A tyrosine sits in a loop of the target, an ATPase of the T2SS/T4P/T4SS family from Negativibacillus, with glutamates nearby and a helix beginning just beyond it. A 64-residue minibinder meets this site with its first and third helices. All the structures and outcomes here come from computation, and none was measured in the laboratory.

Target sequence: MKTYPRLESLAEMLSPVISEKLLQQIPQKMLETVQEVRIQEGREISLVFPDRIVLLSKVTGRNGAAPVSHQQLEETFAALCEYSVHTYLPQIQNGFITTPEGHRVGIGGTAVIKDGKVSSFHKITSLNIRLAREETKLPEILKQDVFGDGLCSVLIAGAPSSGKTTLLRALALWLAKYYRVTVVDERGEIMGHPSAEREGCLDVLTGFPKHIGILQAVRTLSPQVIICDELGDRQEVEQLLQALNCGVSVVASIHAQDEEQLSRKPQYQDLYRAAAFDKVVFLSGACCPGRVRKVICCKQDKGLVKD

Starting binder: MTESQRRLQRYSYEYFLRQFVKYGGPAEEMRRVAAYAFKNARTLNEAGYMMFQVLNEARRRAAQ

Here is the predicted structure of the unmutated complex.
Amino acid sequence: MKTYPRLESLAEMLSPVISEKLLQQIPQKMLETVQEVRIQEGREISLVFPDRIVLLSKVTGRNGAAPVSHQQLEETFAALCEYSVHTYLPQIQNGFITTPEGHRVGIGGTAVIKDGKVSSFHKITSLNIRLAREETKLPEILKQDVFGDGLCSVLIAGAPSSGKTTLLRALALWLAKYYRVTVVDERGEIMGHPSAEREGCLDVLTGFPKHIGILQAVRTLSPQVIICDELGDRQEVEQLLQALNCGVSVVASIHAQDEEQLSRKPQYQDLYRAAAFDKVVFLSGACCPGRVRKVICCKQDKGLVKD
Amino acid sequence: MTESQRRLQRYSYEYFLRQFVKYGGPAEEMRRVAAYAFKNARTLNEAGYMMFQVLNEARRRAAQ
């Protein structure tokens, strides 16, 4: 059985509009590179690639040319919500949902407004599905134990070559499925070269000194979380603290093998006094890059703290 | 039930069964959950929510 990376995970959900037979007619190279599926009532389905937009019928022949009916669109929307709209209501208020596989679905239609906010949609007229990029596996402990209750501020501590940068990349890609993420990537070591593969709400600032990049992100990009690497000096710490005061969560890294080494770092002492992070994640080391050794919950153990 | 409602019921049943087995759940358990949900729920969306709760538990177990 051949697997088609991103579109295959949607095959069951898209069956009202793209039959399995039609999906099989799409060349494998196109399945590997397609970025978006556009479904609009009364229109033929289109596929979006890095360099062009292609009508489905251009790939599958006349069998793919049928305009999408309102009923097909409603059935597809139900499937994308896993047949449980209640589960997705909080995301629908933001105008999109994210599937379990990480695909972002933009919803077009007539909104129902309650108390000045979108509460639901009276009629859905379009679904724009941005396919998740395949990414390095993120340890389940981070998904479930660190971010399981929602977004929070996290410090990743580890020795050189312990996989901190690779982990930050994986977190950035994963969090961007659900949140507005800005990566302050001064030397491009986290995300590599910025490219058309920036999916969802992921912004990357390259070439900015870290303290300037953090400030720029807060002022212009409306991030819910800022991700940056090795904290080195006081200017960077001060800008992180200002971001936290604006309600922005922070994910950052620091070079420290263990709790004792971390506690001696002046930049950590300042952040600790300010209660900057909700959790600290320690990596195992170079022997096991990317493996989590320990997670500390910084705020659970202290109701009152004396200097 | 309308033809559309019968399709959605079948689609949701097949979806939850496949997903539940994928995450290590016994197929017979989801068949029983689906039978209960379709009999007792007021809407297909409510039935889906009942099946989703069972699937979500299996997903959590598989993640540990």
């Amino acid at each position: 059985m051949k697997t088609y990376p991103r579109l295959e995970s949607l095959a069951e959900m898209l069956s009202p509009v793209i039959s399995e037979k039609l999906l099989q007619q799409i060349p494998q190279k196109m399945l590997e590179t397609v970025q978006e599926v556009r479904i609009q009532e009364g229109r033929e389905i289109s596929l979006v690639f890095p360099d062009r937009i292609v009508l489905l019928s251009k790939v599958t022949g006349r069998n793919g040319a049928a305009p999408v009916s309102h009923q097909q669109l409603e059935e597809t929307f139900a499937a994308l919500c896993e047949y449980s709209v209640h589960t997705y209501l909080p995301q629908i208020q933001n105008g999109f949902i994210t599937t379990p596989e990480g695909h972002r679905v933009g919803i077009g239609g007539t909104a129902v407004i309650k108390d000045g906010k979108v509460s639901s949609f009276h009629k859905i007229t379009s679904l724009n599905i941005r396919l998740a990029r395949e990414e390095t596996k993120l340890p389940e402990i981070l998904k479930q134990d660190v971010f399981g209750d929602g977004l929070c501020s996290v410090l990743i501590a580890g020795a050189p070559s312990s996989g901190k940068t690779t982990l930050l990349r994986a977190l950035a890609l994963w969090l961007a499925k659900y949140y507005r993420v800005t990566v302050v990537d001064e030397r491009g070591e986290i995300m590599g070269h910025p490219s058309a593969e920036r999916e969802g709400c992921l912004d990357v600032l390259t070439g900015f000194p870290k303290h300037i990049g953090i400030l720029q992100a807060v002022r212009t990009l409306s991030p819910q979380v800022i991700i940056c690497d090795e904290l080195g000096d006081r200017q960077e710490v001060e800008q992180l603290l200002q971001a936290l005061n604006c309600g922005v969560s922070v994910v950052a890294s620091i070079h420290a093998q263990d709790e004792e080494q971390l506690s001696r770092k002046p930049q950590y002492q300042d952040l600790y006094r300010a209660a900057a992070f909700d959790k600290v994640v320690f990596l195992s080391g170079a022997c096991c890059p990317g493996r989590v050794r320990k997670v500390i919950c910084c705020k659970q153990d202290k109701g009152l703290v004396k200097d | 039930m309308t033809e559309s409602q019968r399709r959605l019921q079948r689609y949701s049943y097949e979806y939850f069964l496949r997903q539940f087995v994928k995450y290590g759940g016994p197929a017979e358990e989801m068949r029983r959950v689906a039978a209960y949900a379709f009999k007792n729920a007021r809407t297909l969306n409510e039935a889906g929510y009942m099946m989703f709760q069972v699937l979500n538990e299996a997903r959590r177990r598989a993640a540990q």

That tyrosine is the target's Y83, and the binder's Y11, S12, Y15 and F16 gather around it. Each variant is built on the current lead and compared with it, beginning with the starting binder.

## F52Y

What happens when the binder goes from F to Y at position 52? It becomes a poorer predicted binder. F52, on the third helix, rests against the target's E82, S84 and T87. The variant cannot be placed reliably, but the added hydroxyl may be too polar or take up too much room here.

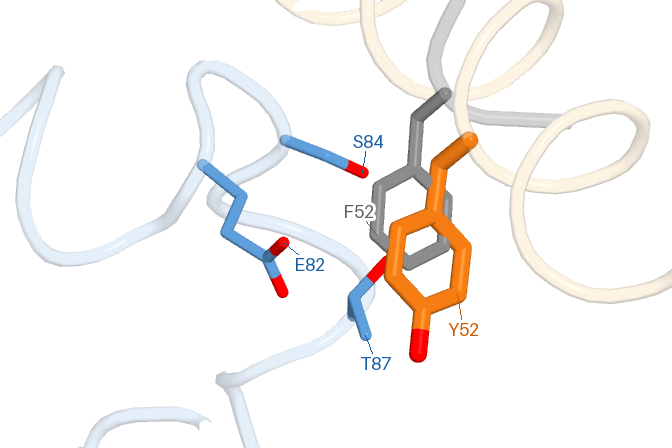
F to Y at position 52, with the old side chain in gray, the new one in orange and the target's E82, S84 and T87 in blue. Throughout, dashed lines are the polar contacts of just the one model drawn; the text follows the consensus of the predictions, so the two can differ.

## Y15K

With glutamates close by, how does Y to K at position 15 fare? Predicted binding is far poorer. On the first helix, Y15 lies against the target's M13, E82 and Y83 and hydrogen bonds to E82. Lysine's contacts are uncertain, but a positive charge apparently cannot replace the broad ring and its hydroxyl.

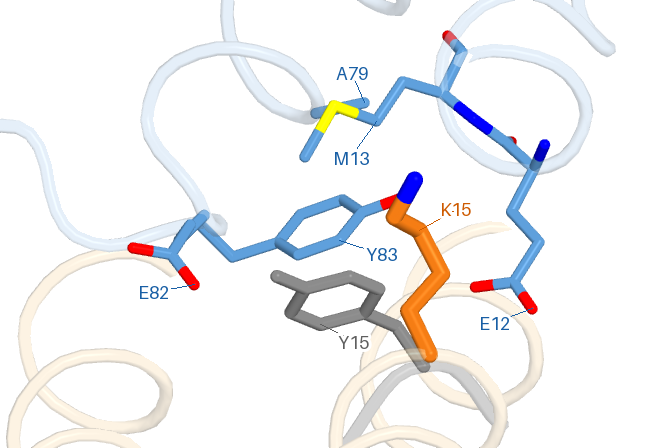
Y to K at position 15, laid onto the earlier pose beside the target's E12, M13, E82 and Y83.

## S4A

Does S to A at position 4 make a difference? The variant is about as good a predicted binder, and the current lead stays. The first-helix serine touches the target's Q71 and hydrogen bonds to E75, whereas alanine only grazes Q71. That bond seems to add little, perhaps because water can serve as well.

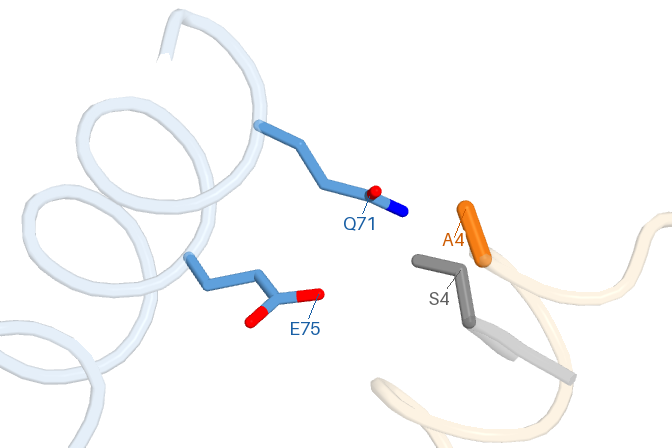
S to A at position 4, with the target's Q71 and E75.

## L44M

What of L to M at position 44, on the third helix? This gives a poorer predicted binder. Both side chains merely brush the target's Y83, so the contacts do not explain the loss.

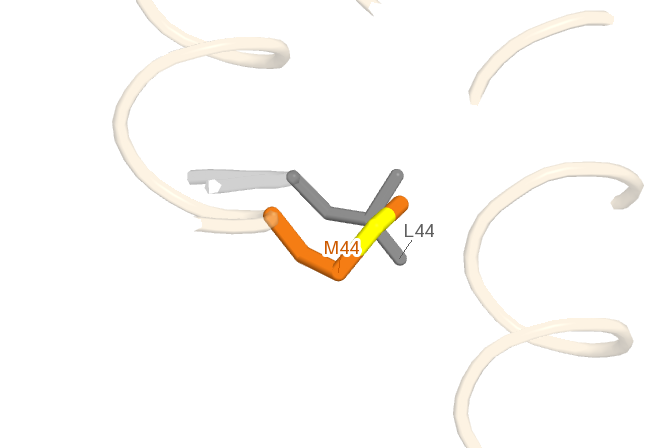
L to M at position 44, with no target residue near enough to show.

## F16N

How does the first helix take F to N at position 16? The result is a poorer predicted binder. F16 leans on the target's Y83, and no dependable model shows where asparagine would lie. A small polar amide probably gives the tyrosine less to pack against than a phenyl ring does.

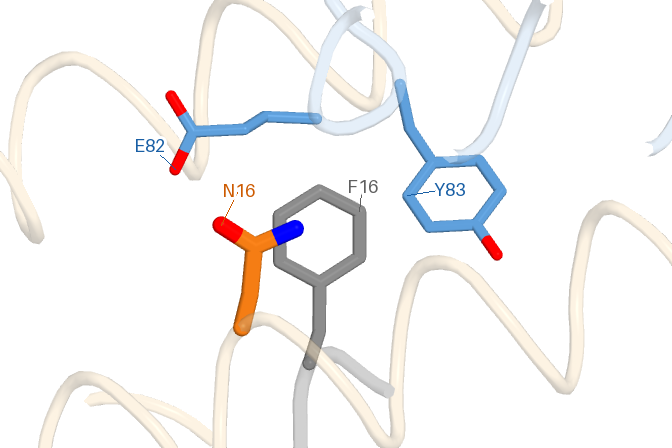
F to N at position 16, near the target's E82 and Y83.

## R18V

What follows from R to V at position 18? A far poorer predicted binder emerges. R18 reaches from the first helix to form a salt bridge with the target's E12. The variant's placement is unresolved, but valine has neither the charge nor the length for that bridge, and it is also less suited to a helix.

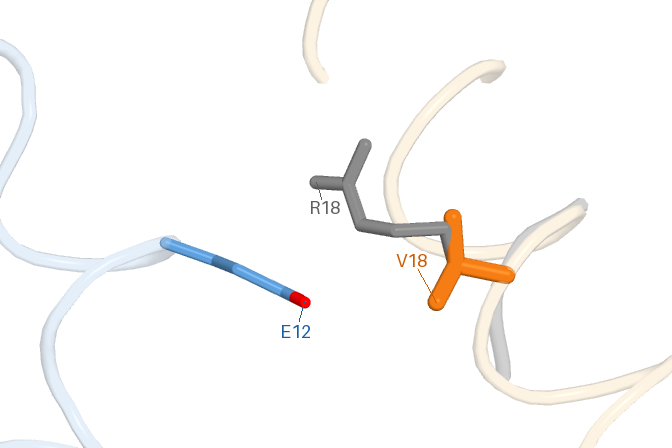
R to V at position 18, laid onto the earlier pose with the target's E12.

## G48H

What does G to H at position 48 do? It makes a poorer predicted binder. This third-helix glycine just skims the target's Y83 and S84. Histidine may crowd the loop where the helix passes close, though the modelled complex is too uncertain to confirm it.

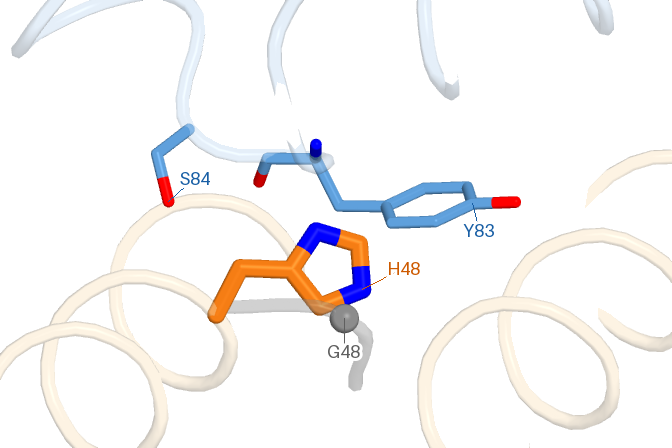
G to H at position 48, facing the target's Y83 and S84.

## Y11I

And Y to I at position 11? Predicted binding is poorer here too. Y11, on the first helix, sits against the target's Y83, while isoleucine's contacts cannot be assigned. Being hydrophobic seems insufficient, and the flat ring may matter.

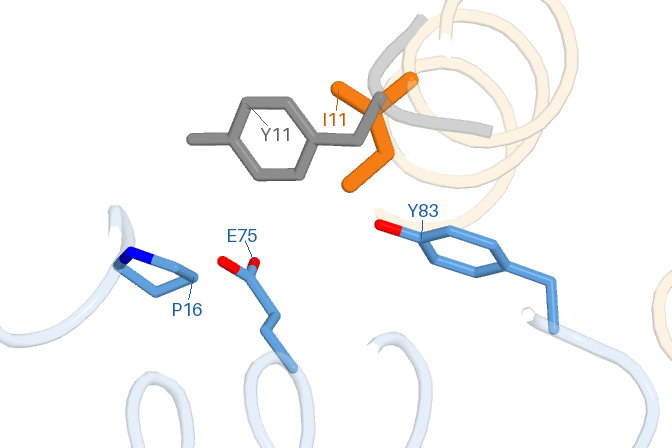
Y to I at position 11, with the target's P16, E75 and Y83.

## N45V

Where does N to V at position 45 leave the design? It is a far poorer predicted binder. From the third helix, N45 touches the target's V85 and hydrogen bonds to its backbone. No trustworthy arrangement emerges for valine, whose side chain cannot make that bond and might leave a backbone group without a partner.

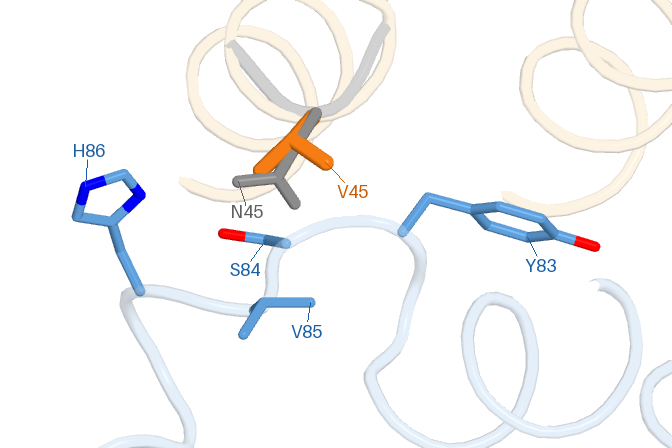
N to V at position 45, laid onto the earlier pose by the target's Y83, S84, V85 and H86.

## Y13M

Does Y to M at position 13 matter? It does, yielding a poorer predicted binder. Y13, on the first helix, has no lasting contact with the target, and the variant's position is unclear. The contacts offer no explanation, although an effect on the binder's own fold is possible.

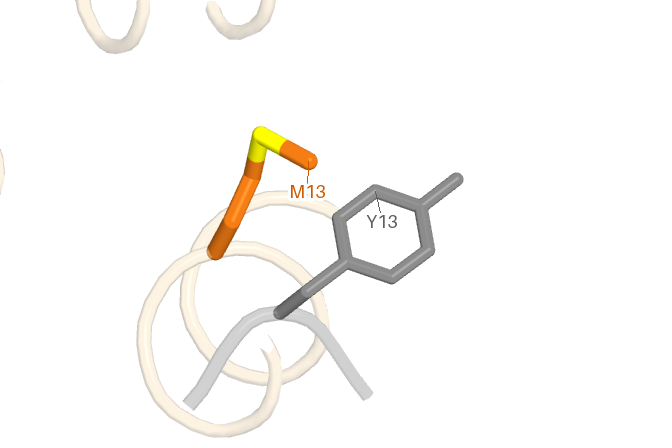
Y to M at position 13, with no target residue close enough to draw.

## S12I

What comes of S to I at position 12? The variant is a far poorer predicted binder. The small first-helix serine tucks against the target's Y83. Isoleucine cannot be located with confidence, but its branched bulk plausibly intrudes on the space that tyrosine needs.

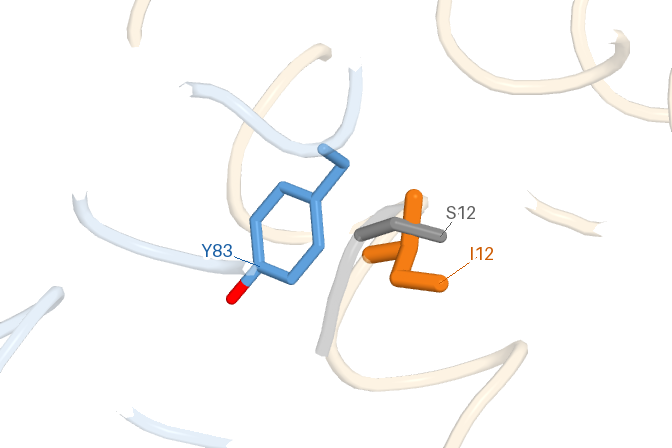
S to I at position 12, laid onto the earlier pose next to the target's Y83.

## N45D

How does N to D at position 45 fare? It gives a far better predicted binder, which becomes the current lead. Aspartate keeps asparagine's contact and backbone hydrogen bond with the target's V85, and adds contact with S84 and a bond to the backbone of H86. Elsewhere, the binder's Y15 loses touch with the target's M13, and its F52 with the target's S84.

V85 and H86 begin a target helix, where backbone NH groups typically lack partners and attract negative charge. Aspartate probably caps that helix end, which would also explain why neutral asparagine does less well and valine worse still.

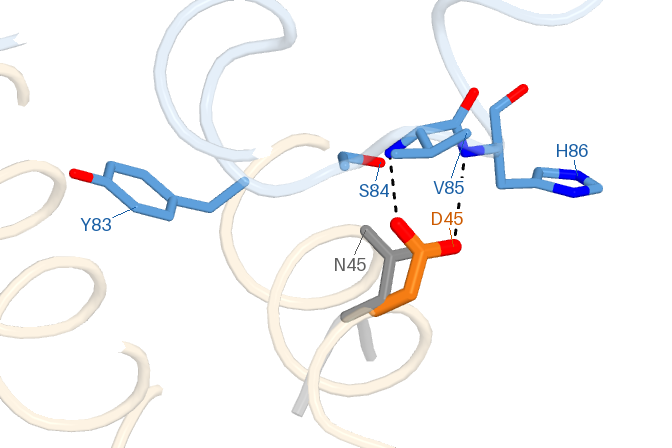
N to D at position 45, with the target's Y83, S84, V85 and H86.

## F52L

With D45 in place, what does F to L at position 52 bring? The variant is a better predicted binder and takes over as the current lead, carrying both mutations. Leucine meets the target's E82 and T87, just as phenylalanine does. Taken with the tyrosine variant, this suggests that a smaller nonpolar side chain fits the space more comfortably.

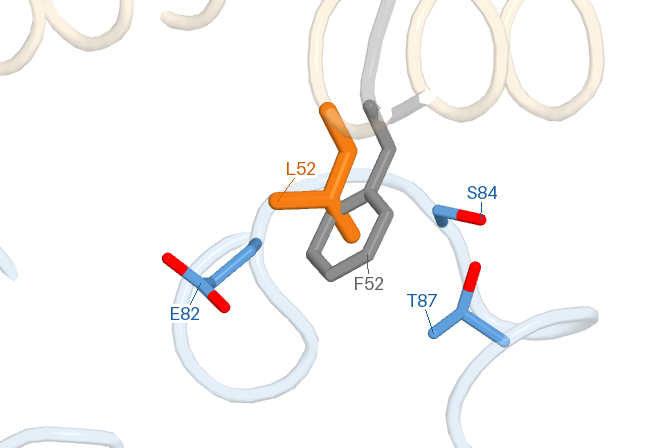
F to L at position 52, beside the target's E82, S84 and T87.

## Y15H

What about Y to H at position 15, one ring for another? Predicted binding is far poorer. Histidine retains the hydrogen bond to the target's E82 and the packing with E82 and Y83, but lacks the contact tyrosine now makes with E12. The binder also shifts, so that its S4 leaves the target's Q71 and E75 and its L8 leaves Y83. As the lysine variant also suggests, tyrosine's size and shape may help seat the first helix.

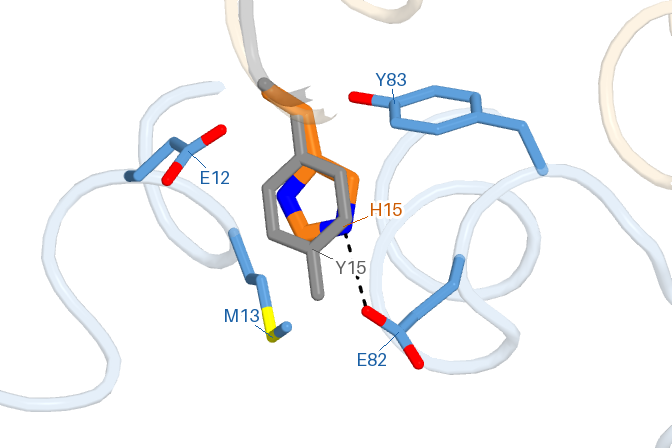
Y to H at position 15, among the target's E12, M13, E82 and Y83.

## S12A

How does S to A at position 12 compare? Predicted binding is essentially unchanged, and the current lead keeps serine. Either residue nestles against the target's Y83. Set beside isoleucine, this implies that small size matters more here than the hydroxyl.

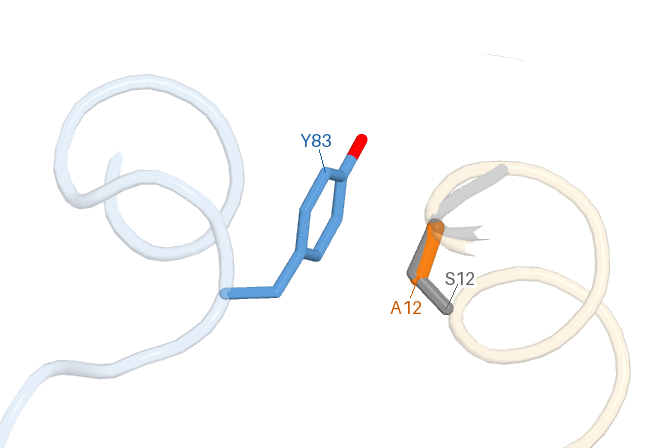
S to A at position 12, with the old binder laid onto the new pose by the target's Y83.

## Q53Y

What is the effect of Q to Y at position 53? The variant is neither a better nor a poorer predicted binder, and the mutation is not kept. The third-helix glutamine scarcely reaches the target's T87 and tyrosine finds no steady partner, so the position appears peripheral.

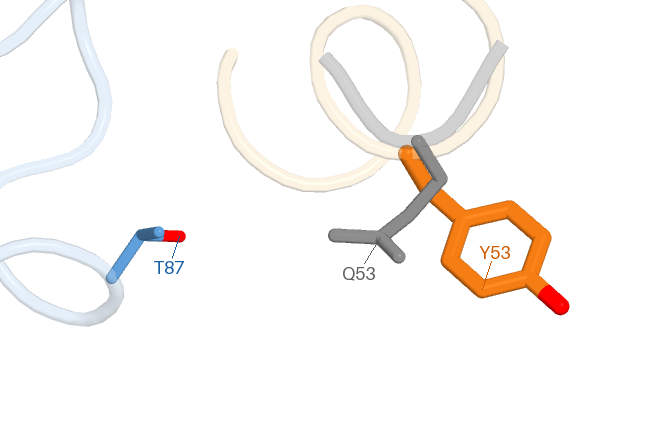
Q to Y at position 53, with the target's T87.

## What the target wants

The best design of the series carries N to D at position 45 and F to L at position 52. It is a far better predicted binder than the start, and its interface is modelled with confidence.

Final binder: MTESQRRLQRYSYEYFLRQFVKYGGPAEEMRRVAAYAFKNARTLDEAGYMMLQVLNEARRRAAQ

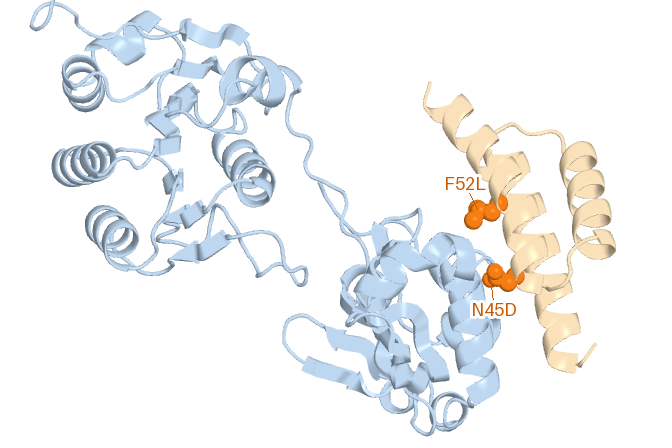
The whole final complex, with the target in pale blue, the binder in pale orange and the side chains that differ from the start as orange spheres.

On the binder's first helix, the predictions favor surrounding the target's Y83 with the aromatic Y11, Y15 and F16, while keeping position 12 as small as serine or alanine. They also favor R18 opposite the target's E12. The binder's R7 and R59 form similar salt bridges with the target's E75 and E82, though no variant tests them.

On the third helix, the predictions favor aspartate at 45 against the target's backbone at V85, leucine at 52 against its E82 and T87, and glycine over histidine at 48. The binder's Y13 and L44 are best retained despite making little or no contact, while positions 4 and 53 tolerate the mutations tried. The predictions argue against bulk at 12 or 48, a nonpolar side chain at 45, tyrosine at 52, and giving up either the charge at 18 or the large rings around the target's tyrosine.